Q: Which surface of the target does the binder cover?

A: The target is a GNAT family protein from Bacillales. The binder, an antibody Fv, covers a mostly helical face, including the C-terminal helix and nearby loops and strands. All structures and outcomes here are model predictions, not measurements.

Q: Here is the target: MTITVLDKKTGKIVGSSRFLDISEAHRSLEIGWTWYNPENWRTSVNTETKLLMLQYAFESMRVNRVQFCTDSRNVRSQTAIARLGAQREGVLRKHRIIADGYVRDTVVFSILKEEWPMVKTGLQDKLNRV

And the starting Fv: VH: QVQLKESGPGLVAPSQSLSITCTVSGFSPEKDGFHWVRQPPGKGLEWLGVINYKGKKLYNSALMSRLSINRDNSKSQVFLKLNSLQTDDTAIYYCARDDDGILDDVHYWGQGTLVTVSA VL: DIQMTQSPASLSASVGETVTITCRASENTLYFRAWYQHKQGKSPQLLVYNSYLLAEGVPSRFSGSGSGTQFSLKINSLQPEDFGSYYCQHFFGRPPTFGGGTKLEIK

The two are predicted to dock like this:
């Protein structure tokens, strides 16, 4: 399920994110395929978007686990995921072959249902500081 | 090269006000947050406050009645004001850059400026 | 506000030893925690953010760990340049307070 991120004042598309691997049986999903226009990098847009997506996942869809995956070479993505309050779980070695033939290692992060109330508070407080 | 430099009065009498300017260079500050931290002699670091890229502020609860933080992006400057000074306000004062703009961990620090509050 | 209790307050160790500094928060801060090094006459330097991520340029002999209310900084194979003071800090919800500091002296 793809989420289009709009600037509320202008109505312009500023980014996108996606729910992936939605499993009702295991009460889990992944958030990924996130991009923003460069003008929105280092702004509150990512925090606002993730707060809304995580809230929907935990409070409406009632999942136990939200997962994030990123390339082990992508330090920016790893940092952004960790700063949401997600826990790094490990690295999947030689996880995927990407379009240029590179065999990537994938870093896995998660947020759990019992962690969500505190993560929510932390993200809301970050938004109040920005 | 990213640099922050604090410029303060050095010596100030009790009951007066302290004003310190943090001048930043090597980057455009409009997407950054800035923290103020102090270290009294022989003591640890004390967080004073932060101003984010939109100008929103959060202050140390014990000091908030005396403390003001402002910024002027066109001059690449951040300002600290502390009113009603007492001798225990003697410290090295640091400004620090929050280069994500939305996170509170700080990577870049100024060199600090010593302010002595003495009669 | 959240109080940060750091231990030990001071510590002496030899080059090549491993040391651990511990910080305890009065409330759970999840992973919103950092460690700083502060050498006399220098500015503080971020070592670890988000409890376990090394800041850019920090040697791999530094590591952070912990969860809940307790977290630690570990320095493996201590080097002469590691002497100085170390501070923990939290960033959860409230004014981001520092721990009291640990003075590390190298023999």
């Amino acid at each position: 399920m793809t989420i289009t991120v709009l600037d509320k004042k202008t109505g312009k598309i500023v980014g996108s994110s996606r729910f992936l691997d939605i499993s009702e049986a295991h009460r889990s999903l992944e958030i990924g395929w996130t991009w923003y226009n460069p003008e929105n990098w280092r702004t509150s847009v990512n925090t606002e978007t993730k707060l809304l997506m995580l809230q929907y996942a935990f409070e409406s869809m009632r999942v136990n686990r939200v997962q994030f995956c990123t390339d082990s070479r992508n330090v920016r993505s790893q940092t952004a995921i960790a700063r949401l309050g997600a826990q790094r779980e490990g690295v999947l070695r030689k996880h995927r072959i990407i379009a240029d033939g590179y065999v990537r290692d994938t870093v896995v992060f998660s947020i759990l249902k019992e962690e969500w109330p505190m993560v929510k508070t932390g993200l809301q407080d970050k938004l109040n500081r920005v | 090269q990213v640099q922050l430099k604090e410029s303060g009065p050095g010596l100030v009498a009790p009951s007066q006000s302290l004003s310190i300017t943090c001048t930043v260079s090597g980057f455009s500050p409009e997407k950054d947050g800035f923290h103020w931290v102090r270290q009294p002699p022989g003591k640890g670091l004390e967080w004073l406050g932060v101003i984010n890229y939109k100008g929103k502020k959060l202050y140390n609860s014990a000091l908030m009645s005396r403390l003001s933080i402002n910024r002027d992006n066109s001059k690449s400057q951040v300002f600290l004001k502390l009113n009603s000074l007492q001798t225990d306000d003697t410290a090295i004062y640091y400004c620090a850059r929050d280069d994500d703009g939305i996170l509170d961990d700080v990577h870049y620090w100024g060199q600090g400026t010593l302010v002595t509050v003495s009669a | 506000d959240i109080q940060m209790t750091q231990s030990p307050a001071s510590l002496s160790a030899s080059v090549g030893e491993t040391v651990t500094i511990t910080c305890r928060a009065s409330e759970n801060t999840l992973y919103f925690r950092a460690w700083y090094q502060h050498k006399q006459g220098k500015s503080p330097q971020l070592l670890v953010y988000n409890s376990y991520l090394l800041a850019e340029g920090v040697p791999s002999r530094f590591s952070g760990s912990g969860s809940g209310t307790q977290f630690s900084l570990k320095i493996n194979s201590l080097q002469p340049e590691d002497f100085g003071s170390y501070y923990c800090q939290h960033f959860f919800g409230r004014p981001p307070t520092f721990g009291g500091g640990t003075k590390l002296e190298i023999k």

How do they meet?

A: With each chain numbered sequentially, H: marks the heavy chain, L: the light chain, and no prefix the target. The heavy chain pairs acidic residues with R42 and R83 and reaches V130. The light chain covers T79, the stretch from A82 to R88, and the helix around M118.

Q: What does L:L30→V do in CDR-L1?

A: Predicted binding is reduced. The leucine rests against M118 and V119, and the shorter valine may lose that hold, but the mutant has no reliable pose to confirm this.

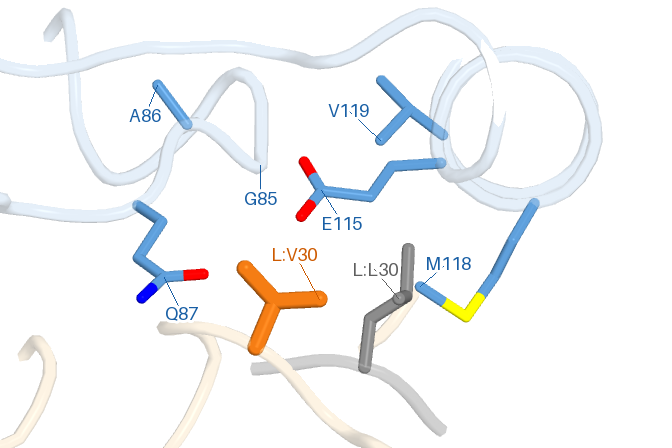
L:L30→V near M118 and V119, with the old side chain gray, the new one orange and target residues blue. Throughout, dashed lines are the polar contacts of just the one model drawn; some don't hold up in repeat predictions, and the text doesn't count them.

Q: And L:Y52→W in CDR-L2?

A: This is computed to be unfavorable. The tyrosine lies against R88 and hydrogen-bonds to the backbone of A86 and R88. Tryptophan is bulkier and lacks the hydroxyl, either of which could matter, though its placement is uncertain.

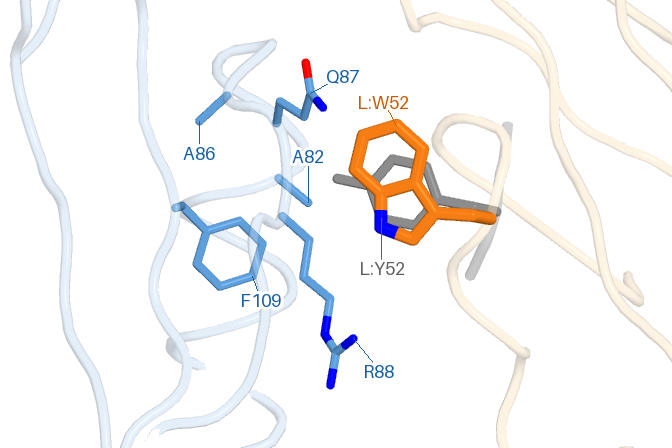
L:Y52→W beside A86 and R88.

Q: What about L:L30→V together with L:Y31→N?

A: Predicted affinity rises sharply, making this the best design so far. The tyrosine contacts Q87, whereas the asparagine sits against G85 and hydrogen-bonds to the backbone of A82 and A86. L:V30 touches G85 as well as M118 and V119, and L:Y52 gains A82 and F109 while losing its bond to R88. A small amide probably lets the loop settle closer. Since valine alone is unfavorable, the gain depends on the asparagine, although the two may cooperate.

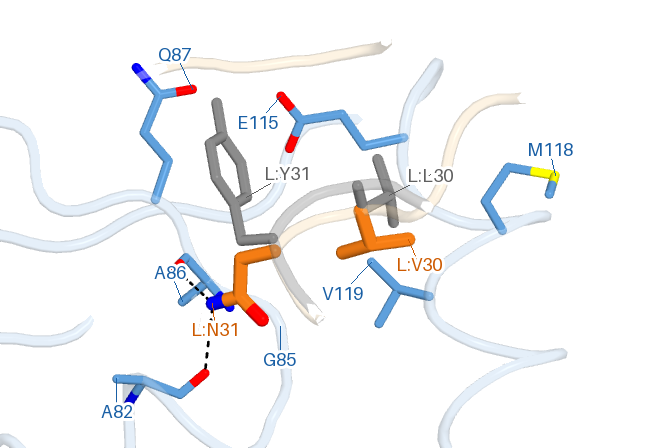
L:L30→V and L:Y31→N near A82, G85, A86 and M118.

Q: Building on that, what of H:K54→L in CDR-H2 with L:N31→K?

A: The mutant is expected to be a much weaker binder. The leucine packs against V130, which H:K54 only grazes. L:K31, however, trades the backbone bonds to A82 and A86 for one to Q87, and L:V30 slips off G85 and V119. Those losses are a plausible cause, but neither mutation is isolated.

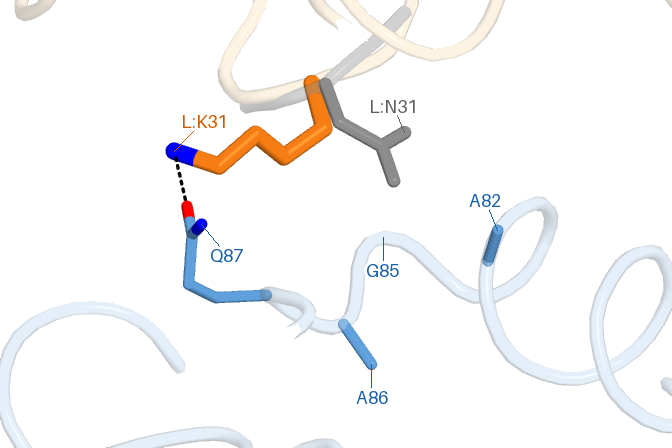
L:N31→K beside A82, A86 and Q87.

Q: How does H:D32→Y in CDR-H1 fare?

A: Predicted affinity falls steeply. Although the aspartate pairs with R42 in the starting design, here neither it nor the tyrosine holds a steady target contact. Elsewhere, contacts with R129 and R83 appear while others with G122 and T79 vanish. These shifts do not clearly explain the drop.

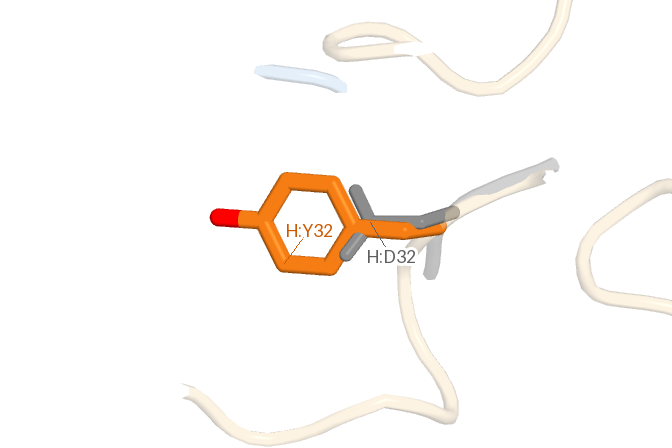
H:D32→Y, with the old binder laid onto the new pose and no target residue near enough to draw.

Q: What happens with L:G93→T in CDR-L3?

A: Predicted binding is improved, and the mutant becomes the best design so far. Glycine hardly reaches D125, while threonine supplies a side chain that packs against it. Neighboring L:R94 now lies against R129 despite their like charges, and L:F32 loses G122. The added contact with the helix, and perhaps a stiffer loop, may account for the gain.

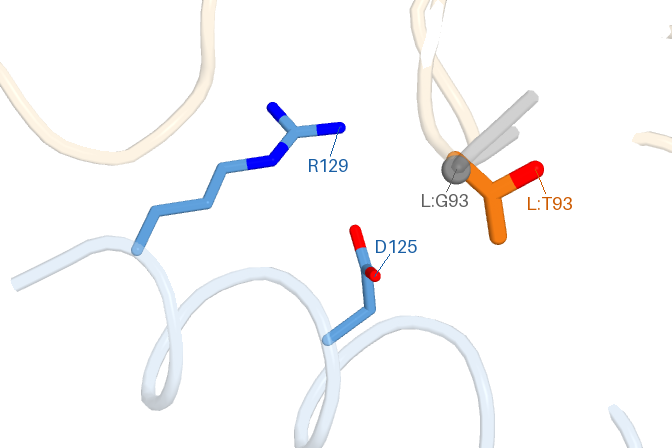
L:G93→T near D125 and R129.

Q: And L:V30→M with L:F32→L?

A: The pair is computed to be strongly unfavorable. Methionine keeps G85 and M118 but exchanges V119 for E115. The leucine touches R83 in place of the phenylalanine's G85 and K126. Both L:N31 and L:N50 lose their bonds to the A82 backbone, suggesting a shifted light chain, though either mutation could be responsible.

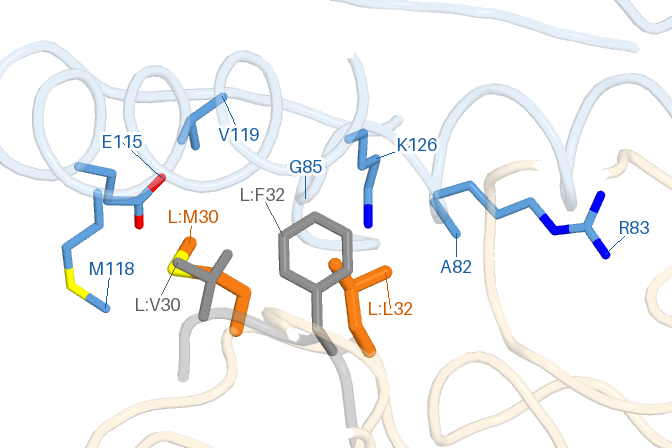
L:V30→M and L:F32→L near R83, G85, E115 and K126.

Q: What does H:I102→L do in CDR-H3?

A: Predicted binding is essentially unchanged, so the isoleucine stays. It only brushes K126, R129 and V130. The leucine bonds to R129 through its own backbone, while H:D104 loses its salt bridge to that residue. A side chain of the same size seems merely to trade contacts.

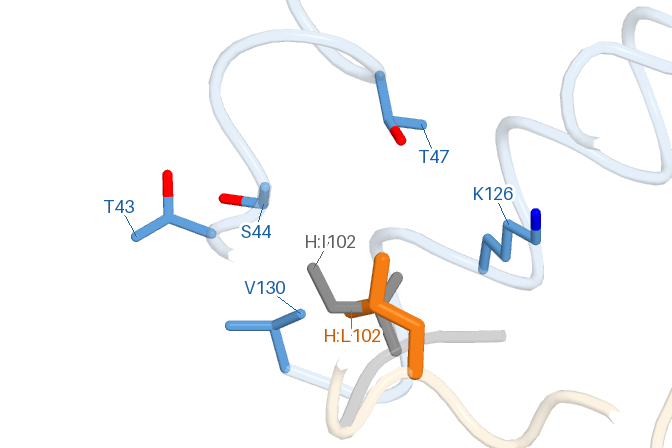
H:I102→L near K126 and V130.

Q: How about L:N28→R in CDR-L1?

A: A much weaker binder is expected. The asparagine rests on M118, where a long, charged side chain may fit poorly. With no dependable pose for the mutant, that remains a guess.

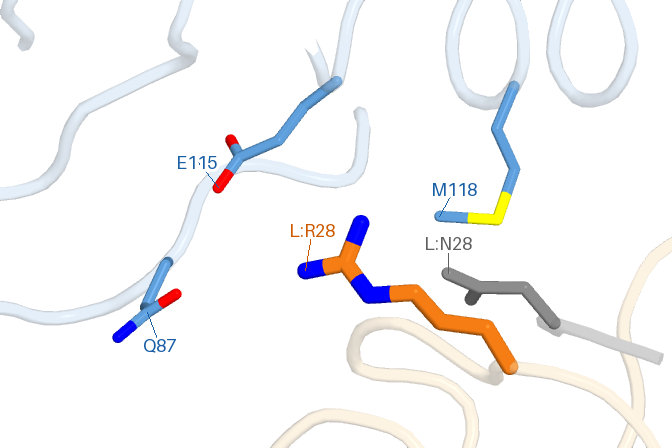
L:N28→R near E115 and M118.

Q: What of H:I102→T with L:F92→N in CDR-L3?

A: Predicted binding is greatly reduced. The phenylalanine covers M118, T121 and G122, while the isoleucine makes only glancing contact. Both replacements are smaller and more polar, so lost nonpolar packing is plausible, but the pose is uncertain and their effects cannot be separated.

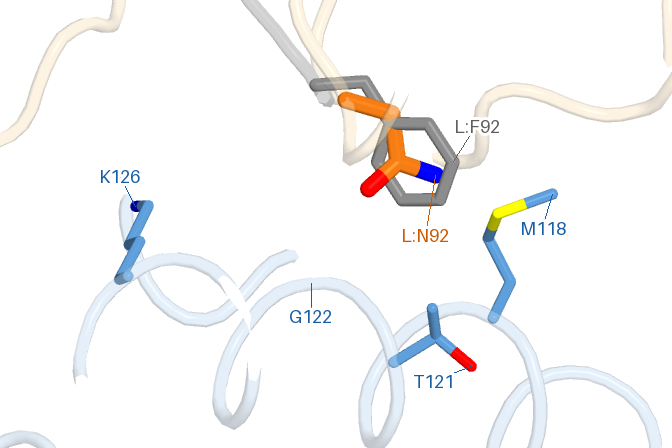
L:F92→N beside M118, T121 and G122.

Q: And the framework mutation L:Y49→Q?

A: Predicted affinity holds about level, and the tyrosine is retained. Its ring lies against T79 and R83, which glutamine scarcely touches. H:D99 gains a salt bridge to R83 and L:N31 a bond to Q87, perhaps offsetting this and lost CDR-L1 contacts with A82, G85 and V119.

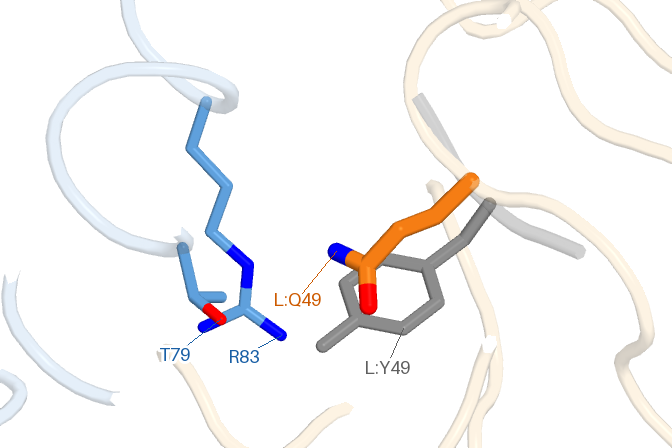
L:Y49→Q beside T79 and R83.

Q: What comes of H:K54→F with L:F32→E?

A: Predicted affinity falls a long way. Beforehand, the lysine packs against V130 and the phenylalanine against G85 and K126. Glutamate might pair with K126, but putting a charge where a ring sits could be costly. No trustworthy pose emerges, and the heavy-chain mutation may also contribute.

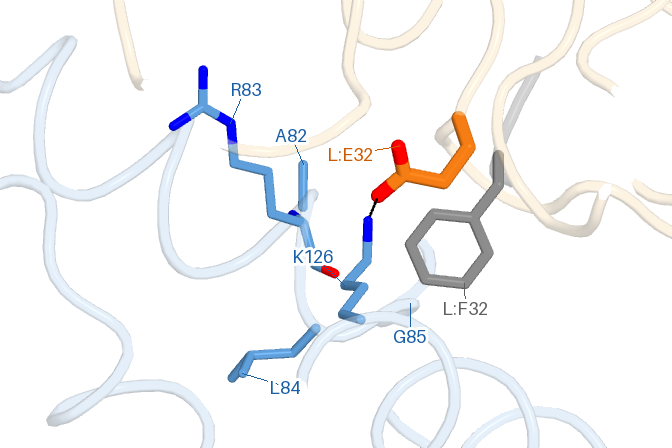
L:F32→E near G85 and K126.

Q: What about L:V30→F?

A: It is computed to be highly unfavorable. The ring keeps valine's contacts with G85, M118 and V119 and adds E115. However, L:N28 leaves M118, and L:N31 loses G85 and its bond to A82. As may happen with methionine, extra bulk here appears to displace the neighbors.

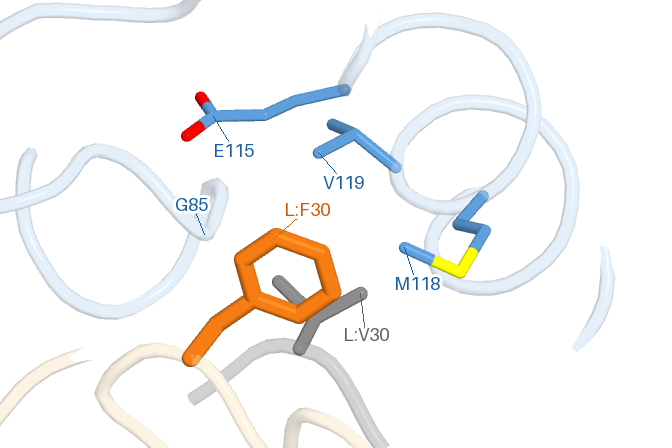
L:V30→F near G85, E115, M118 and V119.

Q: And L:Y49→K with L:F92→I?

A: Predicted binding stays about the same, so neither is carried forward. Lysine gives up R83 and only skims T79, while isoleucine keeps M118 but not T121 or G122. New hydrogen bonds from L:N31 to G85 and Q87 may compensate for this and for lost heavy-chain salt bridges to R83 and R129.

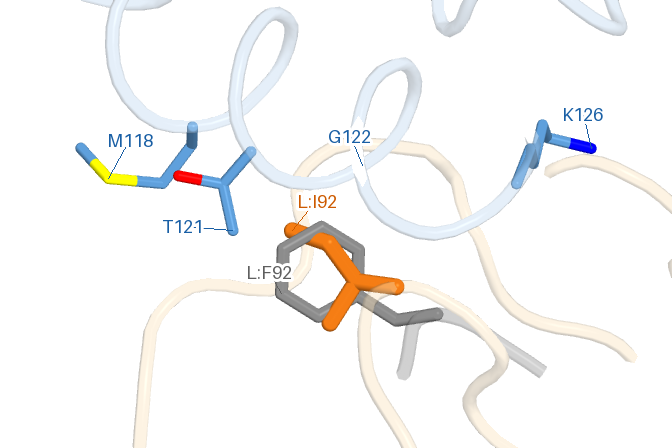
L:F92→I beside M118, T121 and G122.

Q: What does H:I102→Y do?

A: The mutant is expected to be a stronger binder and becomes the best design so far. Where isoleucine makes only faint contact, tyrosine packs against T43, S44, K126 and V130. It hydrogen-bonds to T47 and the T43 backbone, and its own backbone bonds to R129. A long ring with a polar tip apparently spans a space that isoleucine and leucine leave open.

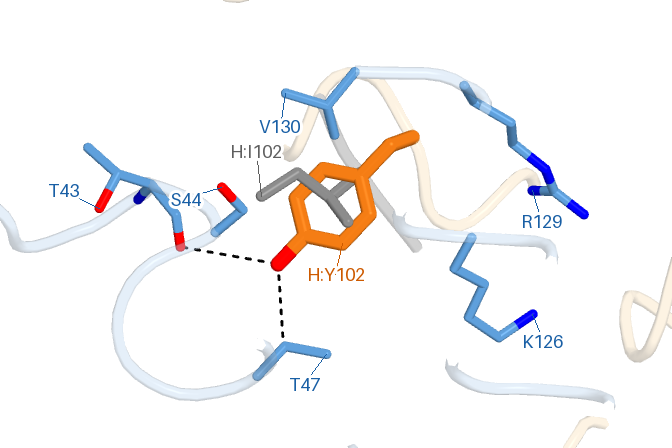
H:I102→Y among T43, S44, T47, K126, R129 and V130.

Q: Which design is best overall?

A: The one carrying L:L30→V, L:Y31→N, L:G93→T and H:I102→Y. Its interface is confidently modelled, and its predicted binding is far better than that of the starting design.

Its sequences are: VH: QVQLKESGPGLVAPSQSLSITCTVSGFSPEKDGFHWVRQPPGKGLEWLGVINYKGKKLYNSALMSRLSINRDNSKSQVFLKLNSLQTDDTAIYYCARDDDGYLDDVHYWGQGTLVTVSA VL: DIQMTQSPASLSASVGETVTITCRASENTVNFRAWYQHKQGKSPQLLVYNSYLLAEGVPSRFSGSGSGTQFSLKINSLQPEDFGSYYCQHFFTRPPTFGGGTKLEIK

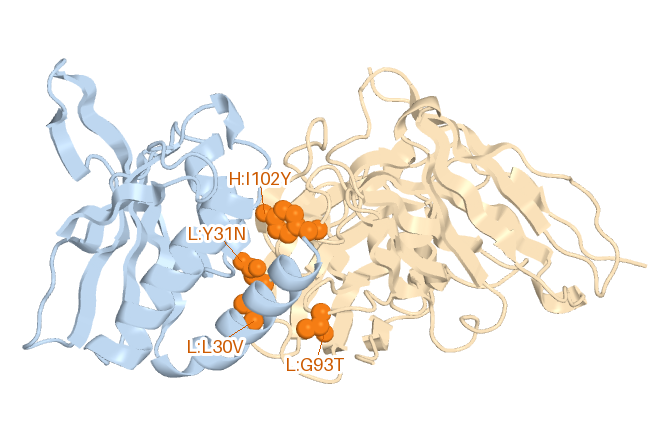
The final complex, with the target pale blue, the binder pale orange and side chains that differ from the start as orange spheres.

Q: What does this target want from a binder?

A: The predictions favor a compact CDR-L1, with asparagine at L:31 bonding to the backbone of A82 and A86 and, in its company, valine at L:30 against G85, M118 and V119. They also favor threonine at L:93 against D125, and tyrosine at H:102 reaching from the C-terminal helix to T43 and T47.

Around these, the modelled interface uses L:Y52 on R88 and F109, L:F32 on G85 and K126, and a nonpolar side chain at L:92 on M118. Aspartates at H:32, H:100, H:104 and H:105 meet R42, R83 and R129. L:49 appears tolerant.

The predictions argue against phenylalanine at L:30, arginine at L:28, tryptophan at L:52 and tyrosine at H:32. Lysine at L:31 and replacements for L:F32 also look risky, though that evidence comes only from paired mutations.